# Side-chain swaps in a nanobody against a DUF3568 protein

The target is a DUF3568 domain-containing protein from unclassified Candidatus Omnitrophota.

Target sequence: MRTIGMILTGALFCFYFSGCATVEKMLPFHDEVLVYELPLDLTYLRTTEAMETLPGWVIESTDKEKGVIAARNVEYSRLDDSDTRTVTVLVKRVDRTHTSVTLAPESQRSLSGGDMLKAIDTMLSAELK

Starting nanobody, numbered sequentially along the chain: QVQLQESGGGTVQPGGSLKLSCSAAPEISGSIKKMGWFRQAPGQEREFVAGIIWSEGTTYYADSVKGRFTISRDNAMNAVYLQMNSVKAEDTAVYYCAAGLRLYFINRASGYDYWGQGTQVTVSS

In silico complex, binder last:
Amino acid sequence: MRTIGMILTGALFCFYFSGCATVEKMLPFHDEVLVYELPLDLTYLRTTEAMETLPGWVIESTDKEKGVIAARNVEYSRLDDSDTRTVTVLVKRVDRTHTSVTLAPESQRSLSGGDMLKAIDTMLSAELK
Amino acid sequence: QVQLQESGGGTVQPGGSLKLSCSAAPEISGSIKKMGWFRQAPGQEREFVAGIIWSEGTTYYADSVKGRFTISRDNAMNAVYLQMNSVKAEDTAVYYCAAGLRLYFINRASGYDYWGQGTQVTVSS
Repeated sequence: MRTIGMILTGALFCFYFSGCATVEKMLPFHDEVLVYELPLDLTYLRTTEAMETLPGWVIESTDKEKGVIAARNVEYSRLDDSDTRTVTVLVKRVDRTHTSVTLAPESQRSLSGGDMLKAIDTMLSAELK
Repeated sequence: QVQLQESGGGTVQPGGSLKLSCSAAPEISGSIKKMGWFRQAPGQEREFVAGIIWSEGTTYYADSVKGRFTISRDNAMNAVYLQMNSVKAEDTAVYYCAAGLRLYFINRASGYDYWGQGTQVTVSS
């Protein structure tokens, strides 16, 4: 509903003003760097599991060697295309005892990317307890 | 009551250098997992500058300061430093030292549990 409201507001301003400025930047930006004292392989596995907890999202592809996990929204609709169809997550060893989790750049401006990071942090924080 | 104590702020010319210091009180030093520097200019939100993972010394930098600023630590003194080189007018801000008890969110203020009072850095031409 938020995206539909924004579109209507933008369309009204366009018709009233007689010119159209594009409505920019409706989605939040997520450049968070999450770091955990966990082995790379375990972090990768739990990150994948966490991403699968979001309703309507399925894992589309994985590349464990490159630390890449991509998910796709199977409930995506052209009538509600307010957010990304895909989210890609990067899992990287950053030193001997630490692993990082970030959104790939193309996923950083999205609502679903933020939701993925929250689910991932919940899962990995529980692992450290 | 002061858990982190910053020092080293002041006025510096563009292109100059300045070193900030922050010491952690002994009461919290054994629990620290990360330390970082944030800054806030008037009318702006507080932004990440640099962070360091305490145990391994791994560092992170905001893109705006990468190559110019260096974060370092001294485990014996429970201190962290920010060496600021090639400073620019946009580096003018209050700089805050922060310490985190968990590693999550290295580059976000919400990931840090203790904060210093801030020290002013002014770059004036």

Every structure and every change in binding described here is computed rather than measured.

## 1. Y104L

Y104L renders the binder less potent in the prediction. In the parent, meaning the best design so far, Tyr104 of CDR3 rests against the target's Tyr36 and hydrogen-bonds to its helical Ser125. Leucine keeps Tyr36 and reaches Asp121, but loses Ser125, while the binder's Ile106 shifts from target Val35 to Val33. The contacts do not tell us which change is costly. We keep the parent.

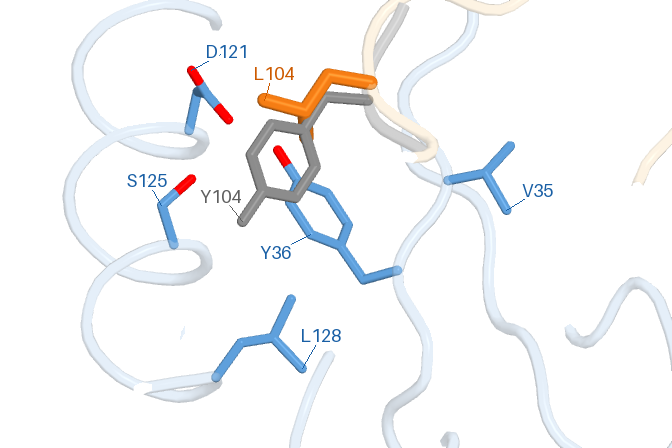
Y104L near target Tyr36, Asp121 and Ser125, with the old side chain gray, the new one orange and target residues blue. Each close-up shows one of several predicted models, with close polar atoms joined by dashes; a bond that most other predictions lack is treated as absent in the text.

## 2. T58I and Y60F

The binder with T58I and Y60F is expected to bind far less avidly than the parent. In CDR2, Thr58 hydrogen-bonds to the target's Asp95, and Tyr60 lies against its Val33. Each swap removes a hydroxyl, and isoleucine cannot supply the bond to Asp95. The mutant has no reliable modelled position on the target, so that explanation is tentative. Both swaps are dropped.

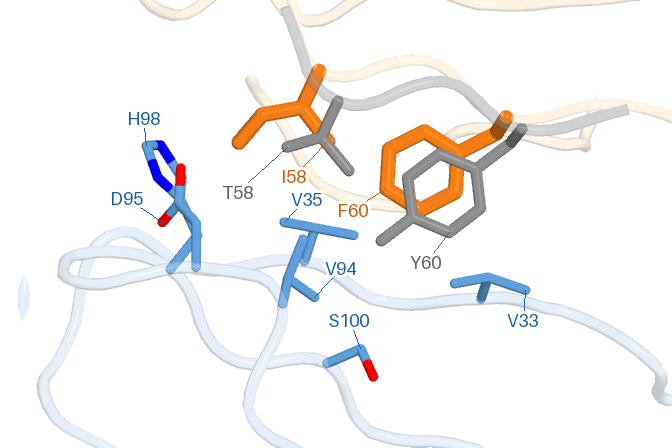
T58I and Y60F with target Val33, Val35 and Asp95.

## 3. S55L and L103M

By the model's reckoning, the S55L/L103M mutant is a much weaker binder than the parent. Ser55 in CDR2 only grazes the target's His98, while Leu103 in CDR3 nestles against Val35 and His98. Larger or longer side chains might crowd this patch, but the complex is too uncertain to show it. The parent stays.

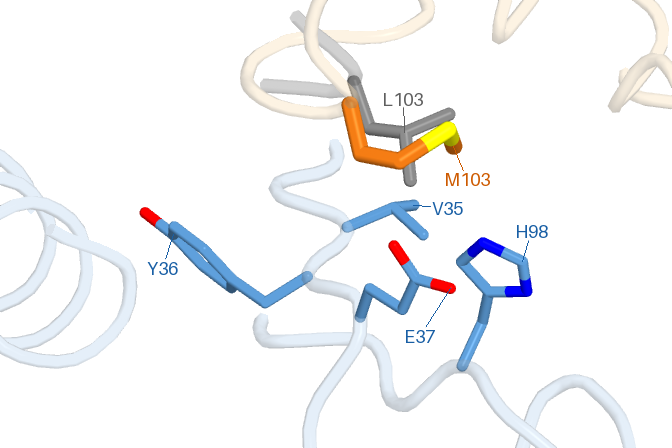
L103M beside target Val35 and His98.

## 4. L103Q and F105I

L103Q and F105I together make the binder more potent in the prediction. Gln103 trades leucine's nonpolar contacts for hydrogen bonds to the target's His98 and the backbone of Glu37. Ile105 retains phenylalanine's contacts with target Glu32 and Leu34, but loses Asp121 and a backbone hydrogen bond to Val33.

Glutamine's amide can both donate and accept hydrogen bonds, which plausibly suits this site, although we cannot divide the credit between the swaps. This mutant becomes the parent.

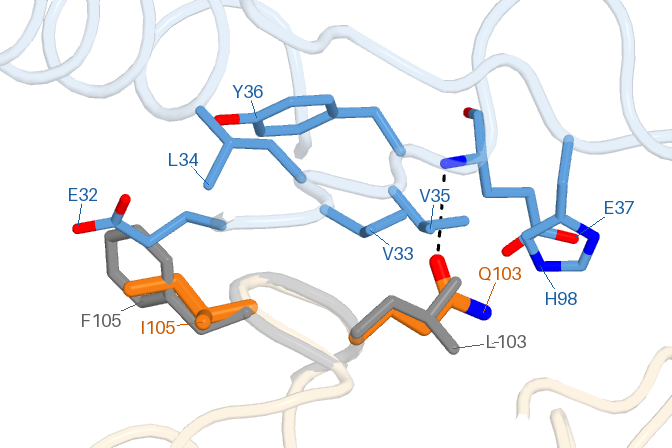
L103Q and F105I with target Glu32, Leu34, Glu37 and His98.

## 5. I105V and S110E

The binder with I105V and S110E should bind more avidly than the parent, according to the model. Valine touches the same target residues as isoleucine, Glu32 and Leu34. Neither serine nor glutamate at CDR3 position 110 makes a lasting contact, and the binder's Tyr104 slips off target Tyr36. These contacts leave the gain unexplained. Both swaps carry forward.

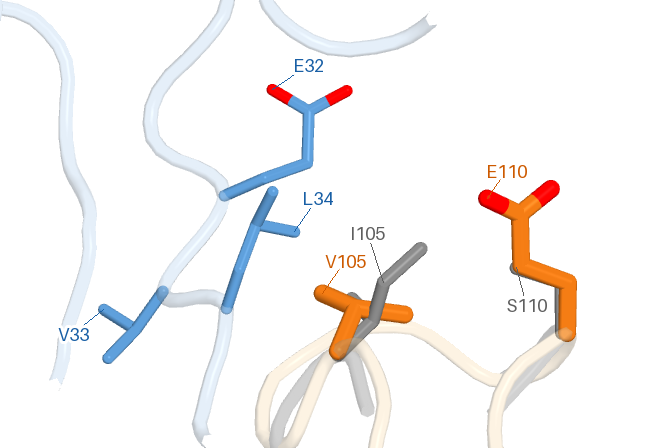
I105V and S110E, shown with target Glu32, Val33 and Leu34.

## 6. Y60S and I106V

The Y60S/I106V mutant is computed to be a far weaker binder than the parent. Tyr60 now covers the target's Val33 and Val35, and Ile106 in CDR3 both touches Val33 and pairs with its backbone. The swaps shrink the side chains over this hydrophobic patch, which may leave it poorly covered, though no dependable pose emerges. Neither is kept.

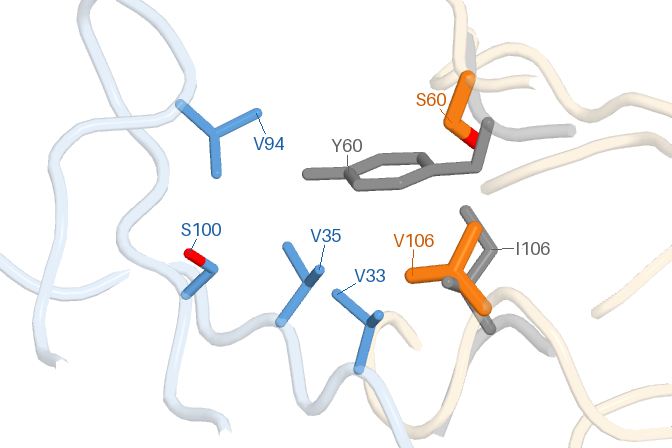
Y60S and I106V near target Val33 and Val35.

## 7. S55L and E56P

S55L with E56P renders the binder much less potent in the model. Glu56 in CDR2 forms a salt bridge with the target's Arg96 and a hydrogen bond to Thr97, despite lying near the like-charged Asp95. Proline keeps only a contact with Asp95, while Leu55 gains a backbone hydrogen bond to target His98. Losing glutamate's partners may outweigh that gain, but leucine could also be at fault. The parent stands.

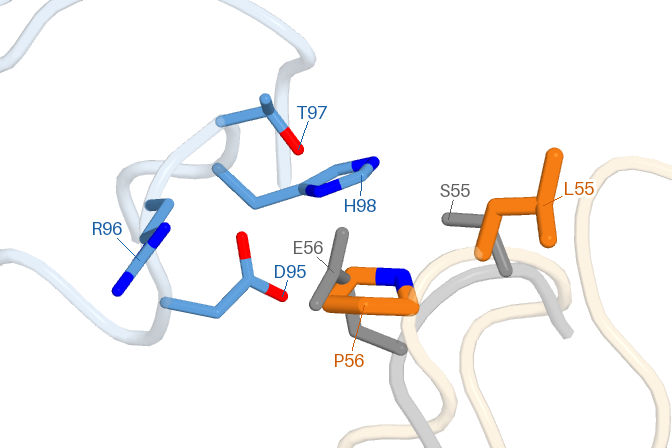
S55L and E56P beside target Asp95, Arg96, Thr97 and His98.

## 8. I53L and R108L

The binder with I53L and R108L is predicted to bind far less avidly than the parent. In CDR2, Leu53 touches the target's Val35 and His98, as isoleucine does. In CDR3, Arg108 forms salt bridges with target Asp31 and Glu32 and hydrogen-bonds to the backbone of Phe29, whereas leucine merely leans on Glu32. The binder's Glu56 also loses its bond to target Thr97.

A side chain with no polar group probably suits this acidic loop poorly, although I53L may share the blame. We discard both swaps.

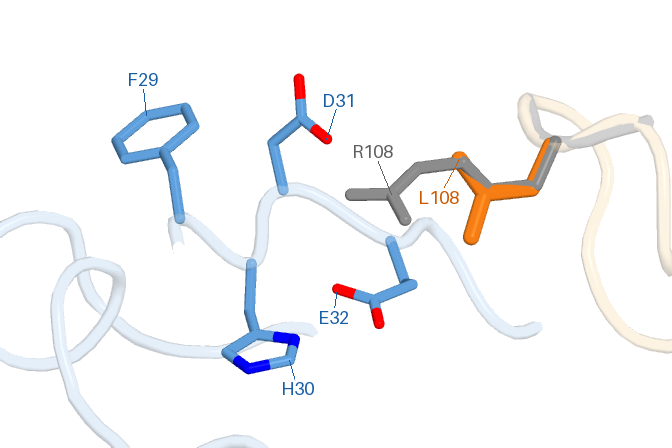
R108L with target Phe29, Asp31 and Glu32.

## 9. I106V

By the model's reckoning, the I106V mutant is a much weaker binder than the parent. Valine preserves the backbone hydrogen bond with the target's Val33, but its side chain touches Val35 instead of Val33. The binder's Glu56 again loses target Thr97.

The swap removes just one carbon, so the fit here appears exacting. It could account for the loss in mutant 6 even without Y60S. Ile106 stays.

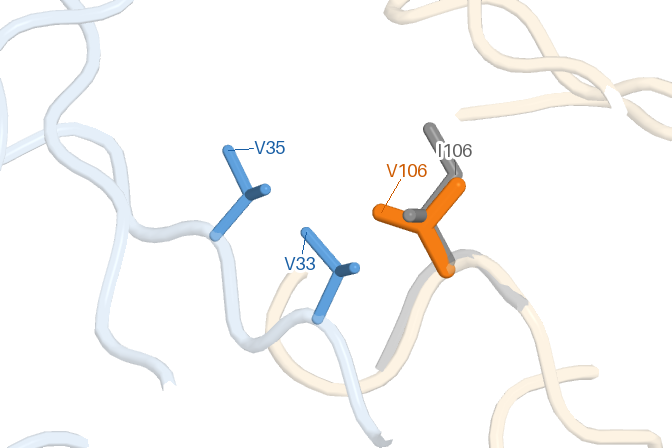
I106V next to target Val33 and Val35.

## 10. S55F and Y104V

S55F and Y104V leave the binder far less potent in the prediction. In this parent, Ser55 scarcely reaches the target's His98, while Tyr104 pairs with the backbone of Val35 and touches Asp121. The model cannot place the mutant with confidence. Every mutant so far that enlarges Ser55 has fared badly, but always alongside another swap, so the cause remains open. We keep the parent.

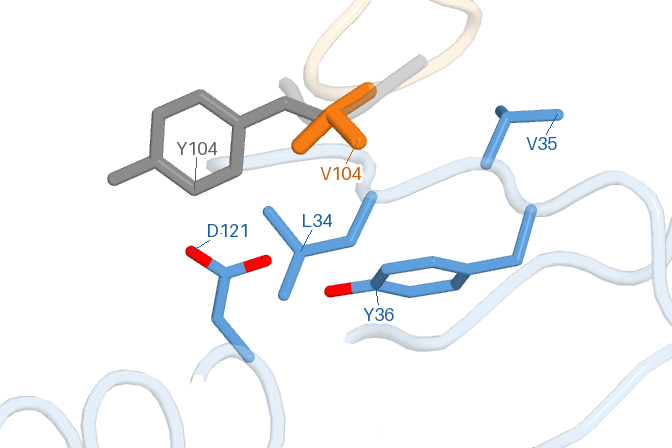
Y104V with target Val35, Tyr36 and Asp121.

## 11. E56S and Y60R

The binder with E56S and Y60R is expected to bind much less avidly than the parent. Ser56 hydrogen-bonds to the target's Asp95 but gives up glutamate's links to Arg96 and Thr97. Arg60 still touches target Val33 but loses Val35. Relieving the repulsion with Asp95 seems insufficient to pay for a lost salt bridge and thinner hydrophobic cover. Neither swap carries forward.

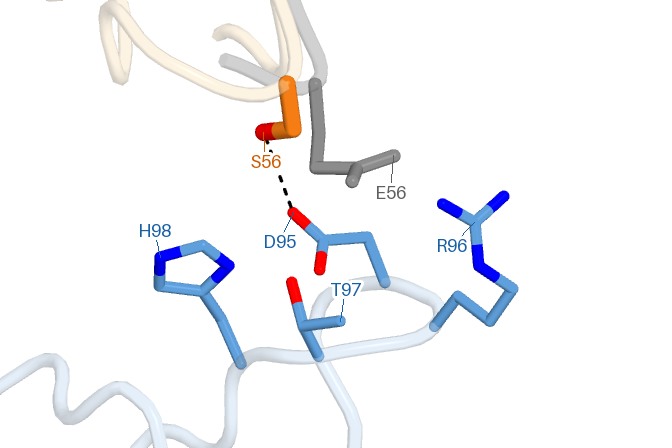
E56S beside target Asp95, Arg96 and Thr97.

## 12. Y104G

The Y104G mutant is computed to be a stronger binder than the parent. Glycine loses the ring's contact with the target's Asp121 but keeps the backbone hydrogen bond to Val35. Next door, the binder's Gln103 lets go of target His98 and regains its bond to the backbone of Glu37.

Glycine's flexibility may let CDR3 settle better along the target's strand. Leucine and valine offer no such freedom, which would fit their results, though they were tried in other contexts. This mutant becomes the parent.

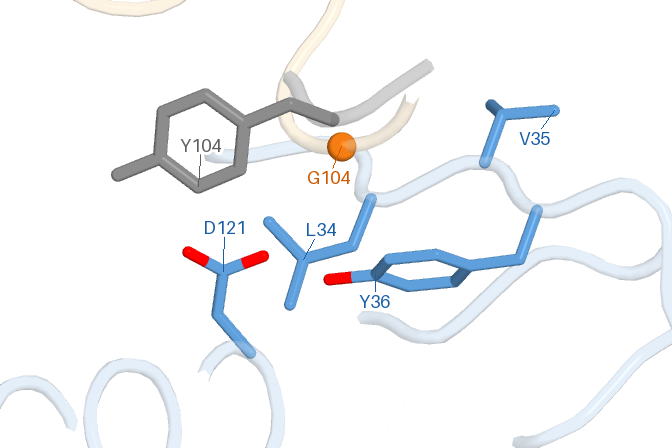
Y104G near target Val35 and Asp121.

## 13. E56P and N107V

E56P with N107V renders the binder far less potent in the model. Asn107 in CDR3 hydrogen-bonds to the backbone of the target's Asp31 and Val33, which a valine side chain cannot do. Proline again removes the carboxylate that engages target Arg96 and Thr97. Either loss could matter, and the mutant's placement is too uncertain to distinguish them. The parent stays.

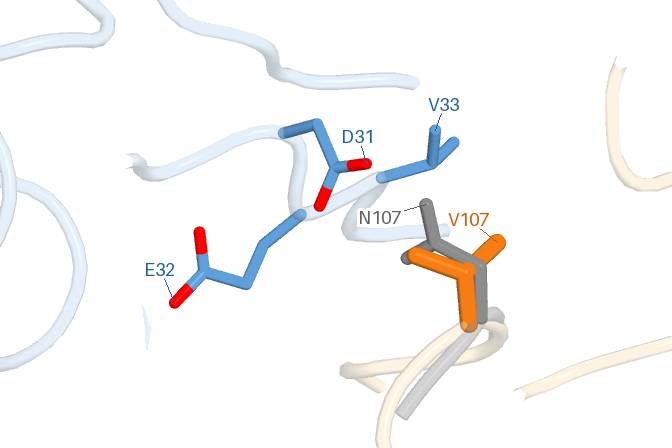
N107V with target Asp31, Glu32 and Val33.

## 14. R108Y

The binder with R108Y should bind about as avidly as the parent, the model suggests. Tyrosine gives up the salt bridges and the bond to the target's Phe29, but hydrogen-bonds to Asp31 and lies against Asp31 and Glu32. Read beside mutant 8, this suggests that a large side chain able to hydrogen-bond can serve without a positive charge. With no clear gain, Arg108 stays.

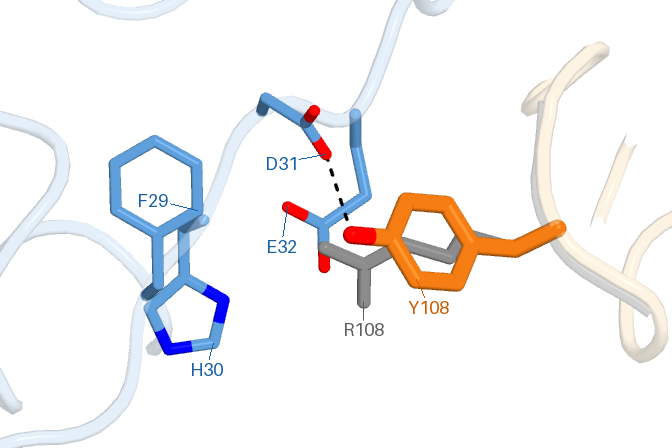
R108Y beside target Phe29, Asp31 and Glu32.

## 15. V105A

By the model's reckoning, the V105A mutant is about as good a binder as the parent. Alanine keeps the contact with the target's Glu32 and loses Leu34, while the binder's Ile106 adds a contact with target Val35. Bulk at position 105 appears to matter little. We retain valine.

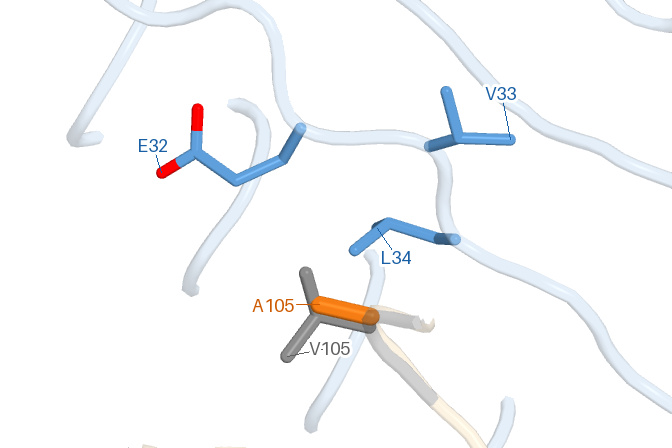
V105A near target Glu32 and Leu34.

## What the target wants from a binder

The best design is mutant 12, which carries L103Q, Y104G, F105V and S110E. It is predicted to bind far better than the starting nanobody, with a confidently modelled interface.

Final sequence: QVQLQESGGGTVQPGGSLKLSCSAAPEISGSIKKMGWFRQAPGQEREFVAGIIWSEGTTYYADSVKGRFTISRDNAMNAVYLQMNSVKAEDTAVYYCAAGLRQGVINRAEGYDYWGQGTQVTVSS

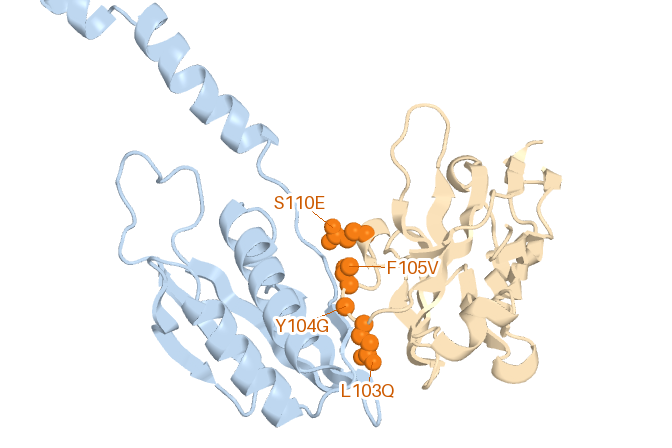
The final complex, with the target pale blue, the binder pale orange and the side chains that differ from the start as orange spheres.

The predictions favor a CDR3 that follows the target from Asp31 to Glu37, with backbone pairing from binder Gly104 to target Val35 and from binder Ile106 to target Val33. Along this loop they favor glutamine at 103, glycine at 104, a small nonpolar residue at 105 and isoleucine at 106. Asn107 supplies further bonds to the target's backbone, and either arginine or tyrosine at 108 suits its acidic Asp31 and Glu32. The binder's Glu110 ends up near the like-charged Glu32 and has no demonstrated benefit of its own.

In CDR2, the predictions favor keeping Ile53 and Tyr60 over the target's hydrophobic Val33/Val35 patch, Glu56 against its Arg96 and Thr97, and Thr58 bonded to its Asp95.

The clearest swaps to avoid are valine at 106 and leucine at 104, each unfavorable on its own. The predictions also disfavor enlarging Ser55, replacing Glu56 or Tyr60, and putting aliphatic side chains at 58, 107 or 108, although that evidence comes only from paired swaps.